Side-chain replacements in a nanobody against a Sclerotinia BTB domain-containing protein

A loop tryptophan, surrounded by nanobody side chains, was the most distinctive residue of the site on the target, a BTB domain-containing protein from Sclerotinia. All structures and binding effects described here were computed, and none was measured at the bench.

Target sequence: MSDLFDLNIGSQGNAWFSLWIKYEGEDWPVRFSVKCEAALSHRQSFFFDLGLHYHPNNPIFLEDRYKDSSVFLMRCLQGESVLTVLRSHEEKRFTDEEKDKWSRMLIHLCALCERWGLPHIFNEATYQFAILQESPLVPPEHIVLIFKVTVPGSSLRRLAVNMVMSERNDGIGEARLQAYLRYKSLFSDETELLDALREKLQLPLSSVFWYSGFMKRSAWAIYYMKVY

Starting nanobody: QVQLQESGGGLVQAGGSLRLSCAASGSTFGIGGMGWYRQAPGKEREFVAAILVEGGAYYADSVKGRFTISRDNAKNTVYLQMNSLKPEDTAVYYCAVRLDGSIPKNYWGQGTQVTVSS

Here is the predicted structure of the unmutated complex.
């Protein structure tokens, strides 16, 4: 794959193109320099065609809603693993504030990867997000953020719904009602999450599922984007 | 380190004109754009205009049609031509530079005072 352009690949492999992104609420765009070689390594991505058809006098201008995790994405696009960026400092335990920060950054990274077609980065980010929680109980604000930054049908939304649906209800009908009311107060419109929670209210208390595979990487593969 | 040298500020009557200049020197590698922000007393610093090394110019709504930004890439210098000045244009004007590949972060000049009298 990486050697499709023998003579020109040497030139394109060392070449960089300008990607300008104008974010909602920003006054003017931000430039990112992207290696053609890095873009070509992501065959399913929007960037693959840019690497194939690089032209030095033709910078690329895009619009995007959220600037969050754009630097994170660009580092991963150009070869760093999600884990390396996540733990760029020493391997000490994250504080609660750091867990909140990185959870939000990973959510934004996943949303960017879905939009730009970066399944390998998406899948690693999804896994890292899941294990960062240390518990099947995900803070409601992170669930709300997932729905804010994704569209219906998103793999990340499927993960979010499953995490909430897997919350322990210990046979108490009031706990299921309180979960539904909590999220209903946080969403202005009907969502697949509210639909799922409403359906959960109708189930026998004994049918509530425990999410026992949370820490295993293989348990998260059903939420991954397909790699071709 | 990038160093920014501003000039051209001063006192002018309403309806008059001024031209600001800002030259970047030192470590100018990776400059993607240059622009101007302004800060009136007691207010937040606000965007005025920016020009990209490749592509176009951007203006705040309050200055469109009155201010023109231009750039001399060979000199890493940006110019702000300010026409039809109003008392509300009175502020300290700051040159801003953005470097590539980071969280949007401006490097700032010292600022130059523009005072528009009635």
């Amino acid at each position: 794959m990486s050697d499709l352009f023998d003579l020109n690949i040497g030139s394109q492999g060392n070449a960089w193109f300008s990607l300008w992104i104008k974010y909602e609420g920003e006054d003017w765009p931000v430039r990112f320099s992207v290696k053609c070689e890095a873009a070509l390594s992501h065959r399913q991505s929007f960037f693959f065609d840019l690497g194939l058809h690089y032209h030095p006098n033709n910078p690329i201008f895009l619009e995007d809603r959220y600037k969050d995790s754009s630097v994170f994405l660009m580092r991963c696009l150009q070869g760093e693993s999600v884990l390396t960026v996540l733990r760029s400092h020493e391997e000490k335990r994250f504080t609660d504030e750091e867990k909140d920060k990185w959870s939000r950054m990973l959510i934004h990274l996943c949303a960017l990867c879905e939009r730009w077609g970066l399944p390998h980065i998406f899948n690693e980010a999804t896994y890292q997000f899941a294990i960062l929680q240390e518990s099947p109980l995900v803070p409601p604000e992170h669930i709300v953020l997932i729905f804010k930054v994704t569209v219906p049908g998103s793999s990340l939304r499927r993960l979010a719904v499953n995490m909430v649906m897997s919350e322990r209800n210990d046979g108490i009908g009031e706990a299921r009602l309180q979960a539904y009311l909590r999220y209903k107060s946080l969403f202005s419109d009907e969502t697949e999450l509210l639909d799922a929670l409403r359906e959960k209210l109708q189930l026998p208390l004994s049918s509530v599922f425990w999410y026992s595979g949370f820490m295993k990487r293989s348990a998260w593969a059903i939420y991954y984007m397909k790699v071709y | 380190q990038v160093q920014l040298q501003e000039s051209g500020g001063g006192l002018v009557q309403a309806g008059g004109s001024l031209r600001l200049s800002c030259a970047a020197s030192g470590s100018t590698f990776g400059i993607g754009g240059m622009g101007w922000y302004r800060q009136a007393p007691g207010k937040e610093r606000e965007f005025v205009a920016a020009i990209l090394v490749e592509g176009g110019a951007y203006y705040a709504d309050s200055v469109k049609g009155r201010f023109t930004i231009s750039r001399d890439n060979a000199k890493n210098t940006v110019y702000l031509q300010m026409n039809s000045l109003k008392p509300e244009d009175t502020a300290v004007y700051y040159c801003a530079v953005r470097l590539d590949g980071s969280i949007p972060k401006n490097y700032w000049g010292q600022g130059t005072q523009v005072t528009v009298s009635s």

With each chain numbered sequentially, that tryptophan was target W28. Binder Y37 hydrogen-bonded to it, while F47, A50, L52, Y58 and R98 packed against it. Nearby, target R31 formed salt bridges with binder E54 and D100 and a backbone-to-backbone hydrogen bond with G101. Each variant was built on the baseline, the best design up to that point.

1. In the G32→S + L52→I variant, the predicted bond with the target was stronger than in the starting design. In CDR1, glycine had only grazed target W20 and R31, whereas serine packed against both. In CDR2, isoleucine kept leucine's contacts with target W20, W28 and F61 but lost P29, whose backbone gained a hydrogen bond from binder R98. Serine may have filled a small gap, but the replacements were tested together, and both entered the baseline.

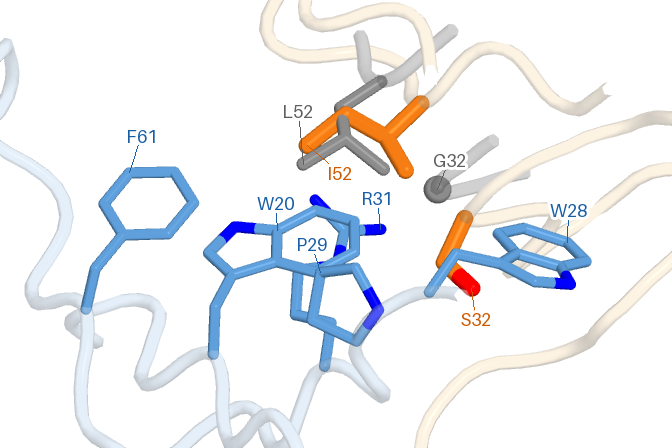
G32→S + L52→I, with old side chains in gray, new ones in orange, and target W20, W28, P29, R31 and F61 in blue. Dashes in these pictures mark polar contacts in a single prediction; a bond that most other predictions lack is treated as absent in the text.

2. In the G33→Y + P104→W variant, the binder's modelled hold was far weaker. G33 in CDR1 had brushed target W28, and P104 in CDR3 had rested on target K67. The variant could not be placed reliably, so crowding by the large rings was only a possible cause. Neither replacement was kept.

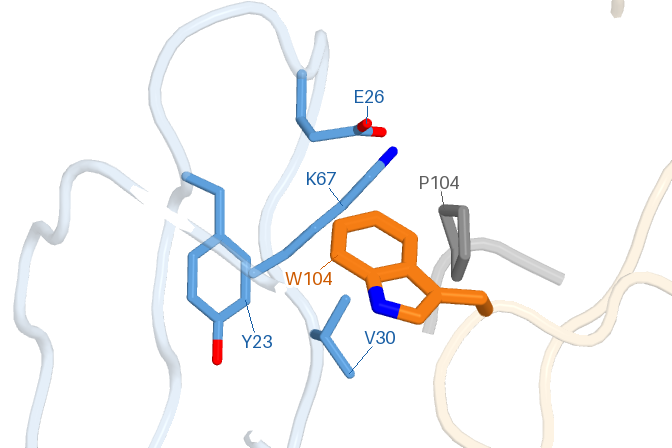
P104→W, overlaid on the baseline pose near target Y23, E26, V30 and K67.

3. The computed grip of the V53→Q + E54→V variant neither tightened nor loosened appreciably. Both CDR2 positions still packed on target W20. Glutamine added a hydrogen bond to target R31, while valine gave up glutamate's hydrogen bond to target W20 and reached F61. Gains and losses may have cancelled, and the baseline stood.

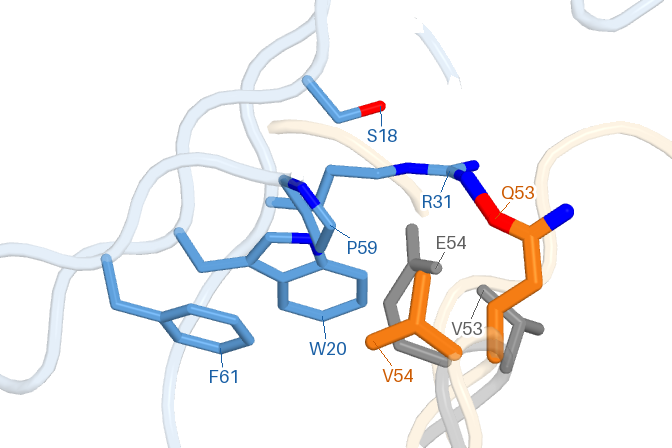
V53→Q + E54→V beside target S18, W20, R31, P59 and F61.

4. In the A50→S + D100→Y variant, predicted binding was far weaker than in the baseline. A50 in CDR2 had packed on target W28, and D100 in CDR3 had paired with the charge of target R31. No dependable arrangement emerged, and the pair was dropped. A hydroxyl beside the tryptophan, or a bulky ring in place of the acid, could have been responsible.

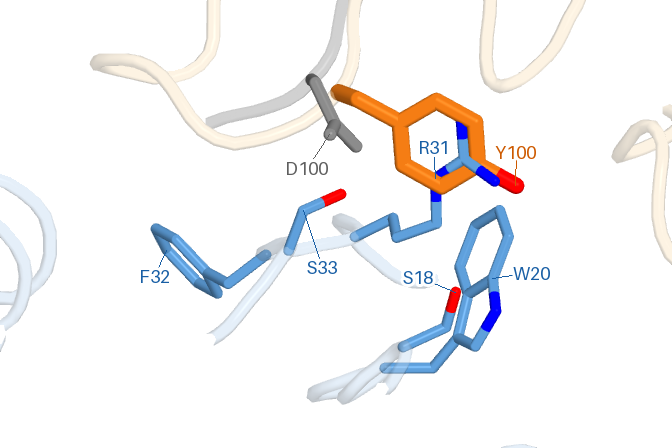
D100→Y, superimposed on the baseline pose near target W20, R31, F32 and S33.

5. In the I52→L + E54→T variant, the binder's expected hold was essentially unchanged. Leucine regained target P29, while threonine kept the packing on target W20 and P59 but lost the hydrogen bond to W20. Framework Y37 gained one to target D27. The baseline stayed, although glutamate at 54 again appeared dispensable.

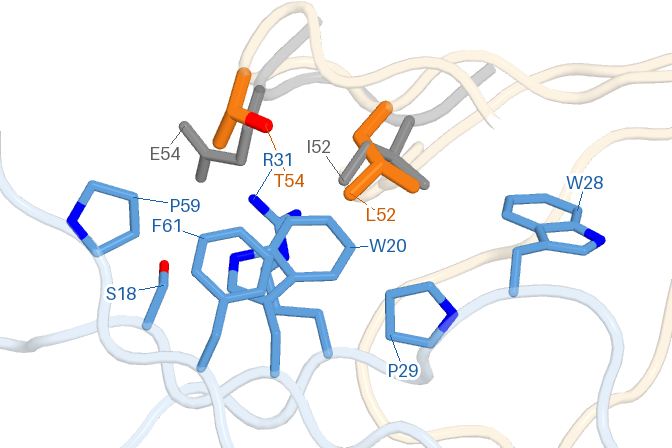
I52→L + E54→T among target W20, W28, P29, P59 and F61.

6. The predicted grip of the A57→T + P104→F variant tightened. Proline had touched only target K67, whereas phenylalanine also reached target Y23, V30, F32 and V71, a largely hydrophobic patch suited to an aromatic ring. Position 57 in CDR2 made no lasting contact before or after. The contacts pointed to phenylalanine, though it was not tested alone, and both replacements were carried forward.

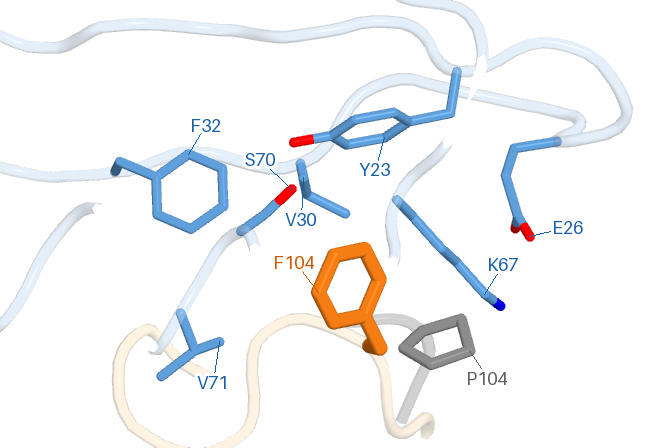
P104→F beside target Y23, V30, F32, K67 and V71.

7. In the I52→L + K105→I variant, the modelled bond with the target was stronger than in the baseline. Leucine recovered target P29, and isoleucine in CDR3 grazed target W28 where lysine had made no steady contact. The binder also shifted: R98 gained packing on target V30, and D100 packed on target R31 and hydrogen-bonded to the S33 backbone. In exchange, R98 lost its hydrogen bond to the target W28 backbone, I103 left target F32, and F104 left target Y23. The benefit may have come from this resettling as a whole. Both replacements joined the baseline.

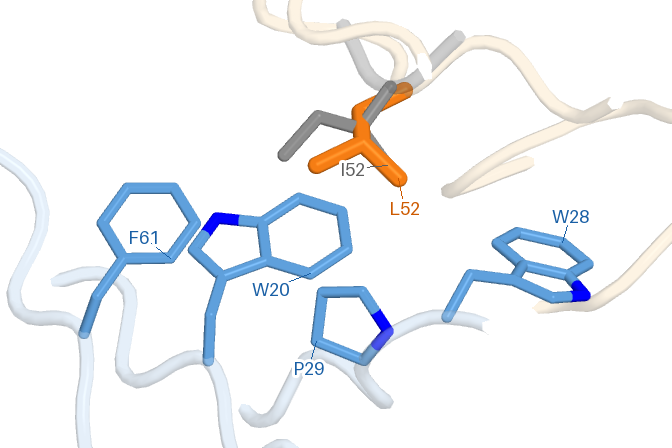
I52→L against target W20, W28, P29 and F61.

8. In the R98→F + D100→S variant, the computed hold was far weaker. R98 in CDR3 had lain against target W28 and V30 and hydrogen-bonded to the P29 backbone, a bond that a phenyl ring cannot make. D100 had supplied a salt bridge to target R31 and hydrogen bonds to target S33. With no trustworthy complex to inspect, the loss could not be assigned to either replacement, and both were discarded.

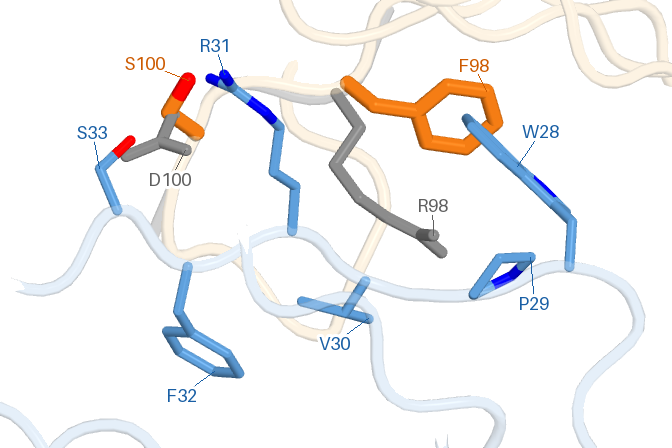
R98→F + D100→S, laid over the baseline pose along target W28 through S33.

9. The modelled grip of the G33→S + I105→P variant loosened sharply. Both original residues had touched target W28 only lightly, and the variant's placement was uncertain, so contacts did not explain the result. Removing a glycine or adding a proline restricts the backbone and might have distorted a loop. The baseline was retained.

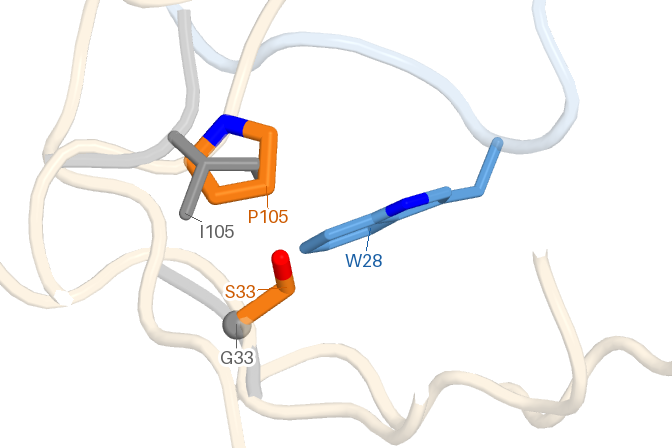
G33→S + I105→P, mapped onto the baseline pose beside target W28.

10. In the D100→Q + F104→D variant, predicted binding was about as strong as in the baseline. Glutamine lost the salt bridge to target R31 but preserved the hydrogen bonds to target S33. F104 by now only skimmed target K67, and aspartate made no stable contact. Binder R98 regained its hydrogen bond to the target W28 backbone, and I103 and I105 added packing, perhaps in compensation. The variant was not adopted, but it suggested that position 100 could manage without a charge.

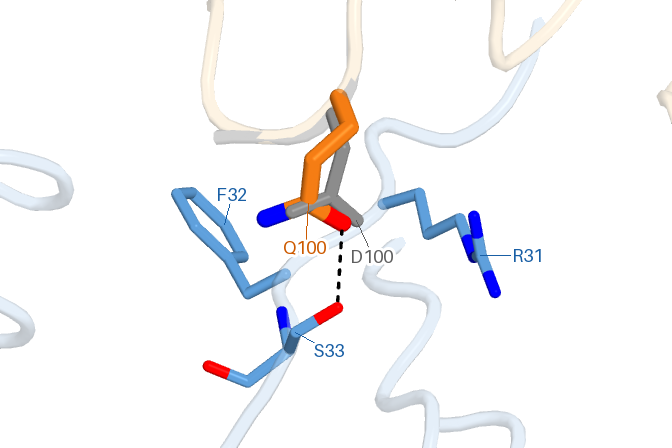
D100→Q next to target R31, F32 and S33.

11. In the G33→F + S102→M variant, the binder's expected hold was far weaker. G33 had sat at the edge of target W28, and S102 in CDR3 had scarcely met target V30. Either larger side chain may have lacked room, but there was no reliable structure to confirm it. Neither was kept.

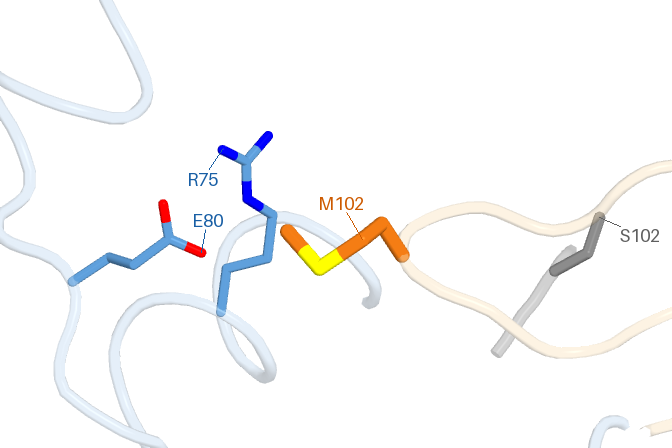
S102→M, overlaid on the baseline pose with target R75 and E80.

12. The computed grip of the V53→Q + G101→Y variant stayed about the same. Tyrosine in CDR3 preserved glycine's backbone hydrogen bond with target R31, packed on target F32, S33 and M74, and bonded to the S33 backbone. However, glutamine lost valine's packing on target W20 and only brushed R31, while binder E54, D100 and I103 each lost some packing. New contacts seemed to come at the expense of old ones, and the baseline remained.

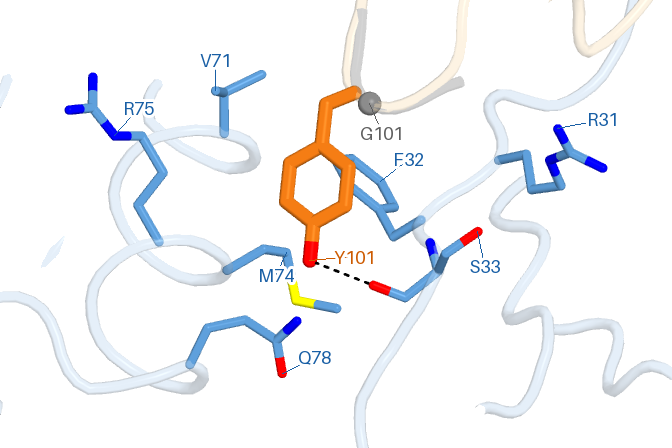
G101→Y near target R31, F32, S33 and M74.

13. In the G33→I + Y58→R variant, the predicted bond was far weaker than in the baseline. The ring of Y58 in CDR2 had lain on target W28 and P29, with G33 just reaching W28. The variant had no well-defined position and was set aside. Losing the ring may have hurt, but the result also fitted the earlier losses whenever binder G33 acquired a side chain.

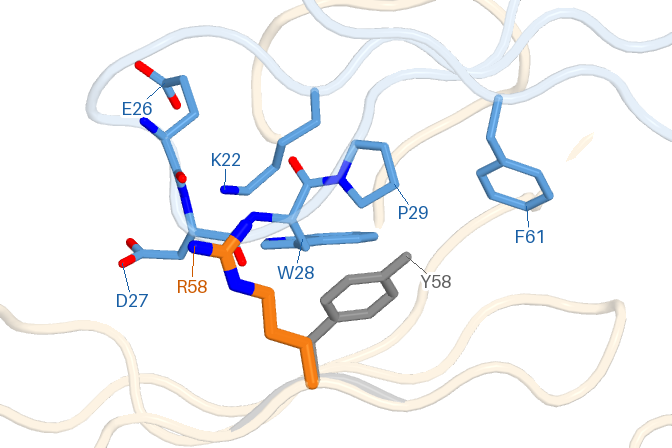
Y58→R, superimposed on the baseline pose near target K22, D27, W28 and P29.

14. In the S32→D + D100→K variant, the modelled hold was far weaker. Binder S32 and D100 had both contacted target R31. Lysine would have brought a positive charge to that arginine, so repulsion was plausible, although the geometry was too uncertain to show it or to clear the new aspartate. The baseline did not change.

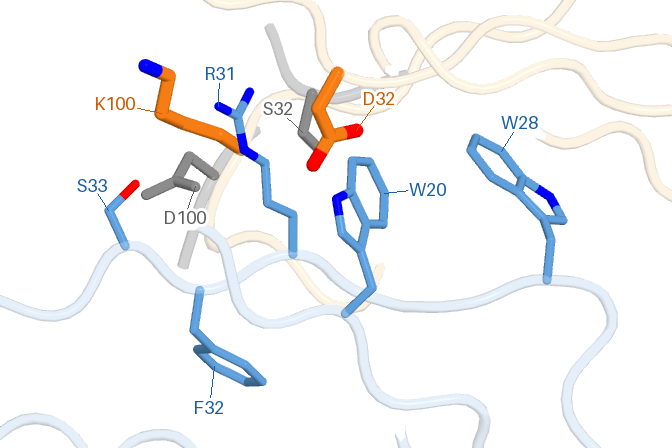
S32→D + D100→K with target W20, W28, R31, F32 and S33.

15. The expected grip of the D100→R + I103→Q variant loosened greatly. A positive residue again replaced the partner of target R31, and a polar amide replaced the CDR3 isoleucine that had packed on target K67 and V71. Either could have contributed, as no credible binding arrangement was found. Both were rejected.

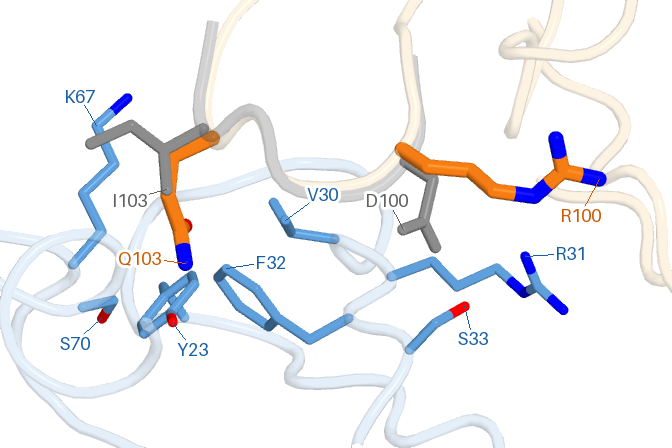
D100→R + I103→Q, laid over the baseline pose near target R31, F32, S33 and K67.

16. In the R98→V + F104→Y variant, computed binding was far weaker than in the baseline. Valine still touched target W28 but lost arginine's packing on V30 and its hydrogen bond to the P29 backbone. Tyrosine lost phenylalanine's faint contact with target K67, while binder I103 picked up target V30. Since position 104 had tolerated aspartate, losing R98 was the likelier cause. The pair was not kept.

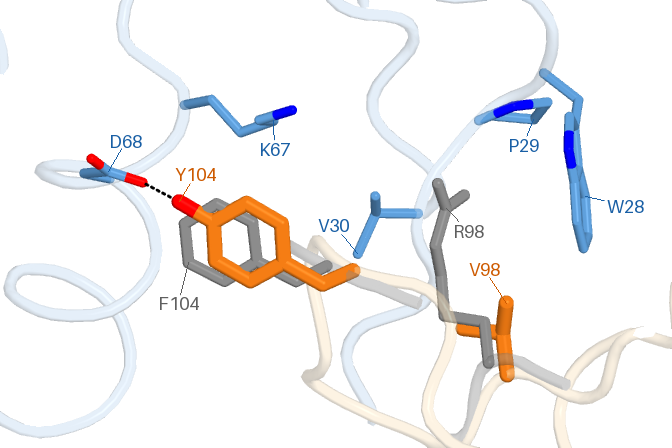
R98→V + F104→Y beside target W28, P29, V30 and K67.

The best design overall was variant 7, which differed from the start by G32→S + A57→T + P104→F + K105→I, position 52 having returned to leucine. Its predicted binding was far better than the start's, and its interface was modelled with moderate confidence.

Final nanobody: QVQLQESGGGLVQAGGSLRLSCAASGSTFGISGMGWYRQAPGKEREFVAAILVEGGTYYADSVKGRFTISRDNAKNTVYLQMNSLKPEDTAVYYCAVRLDGSIFINYWGQGTQVTVSS

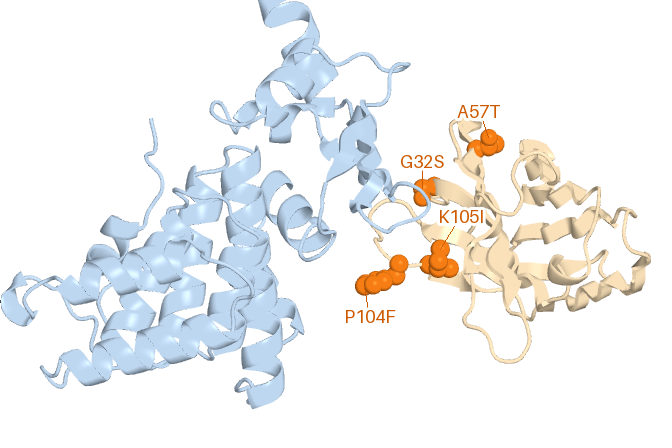
The final complex, with the target in pale blue, the binder in pale orange and the side chains that differ from the start as orange spheres.

The predictions favored a binder that enclosed target W28 with Y37, F47, A50, L52 and Y58, mostly aromatic or aliphatic side chains, and reached the neighbouring target backbone with a long hydrogen-bond donor, R98. Along the target strand from R31 to S33, they favored a small serine at binder position 32, a backbone hydrogen bond from 101, and a hydrogen-bonding side chain at 100, either aspartate or neutral glutamine. Hydrophobic I103 covered target K67 and V71. Hydrophobic residues at 104 and 105 accompanied gains, although 104, like 53, 54 and 101, accepted quite different chemistry.

The predictions disfavored replacing R98, placing a positive charge at 100, and adding any tested side chain to binder G33. Each of those replacements came paired with another, so the warnings rested on recurring patterns rather than isolated tests.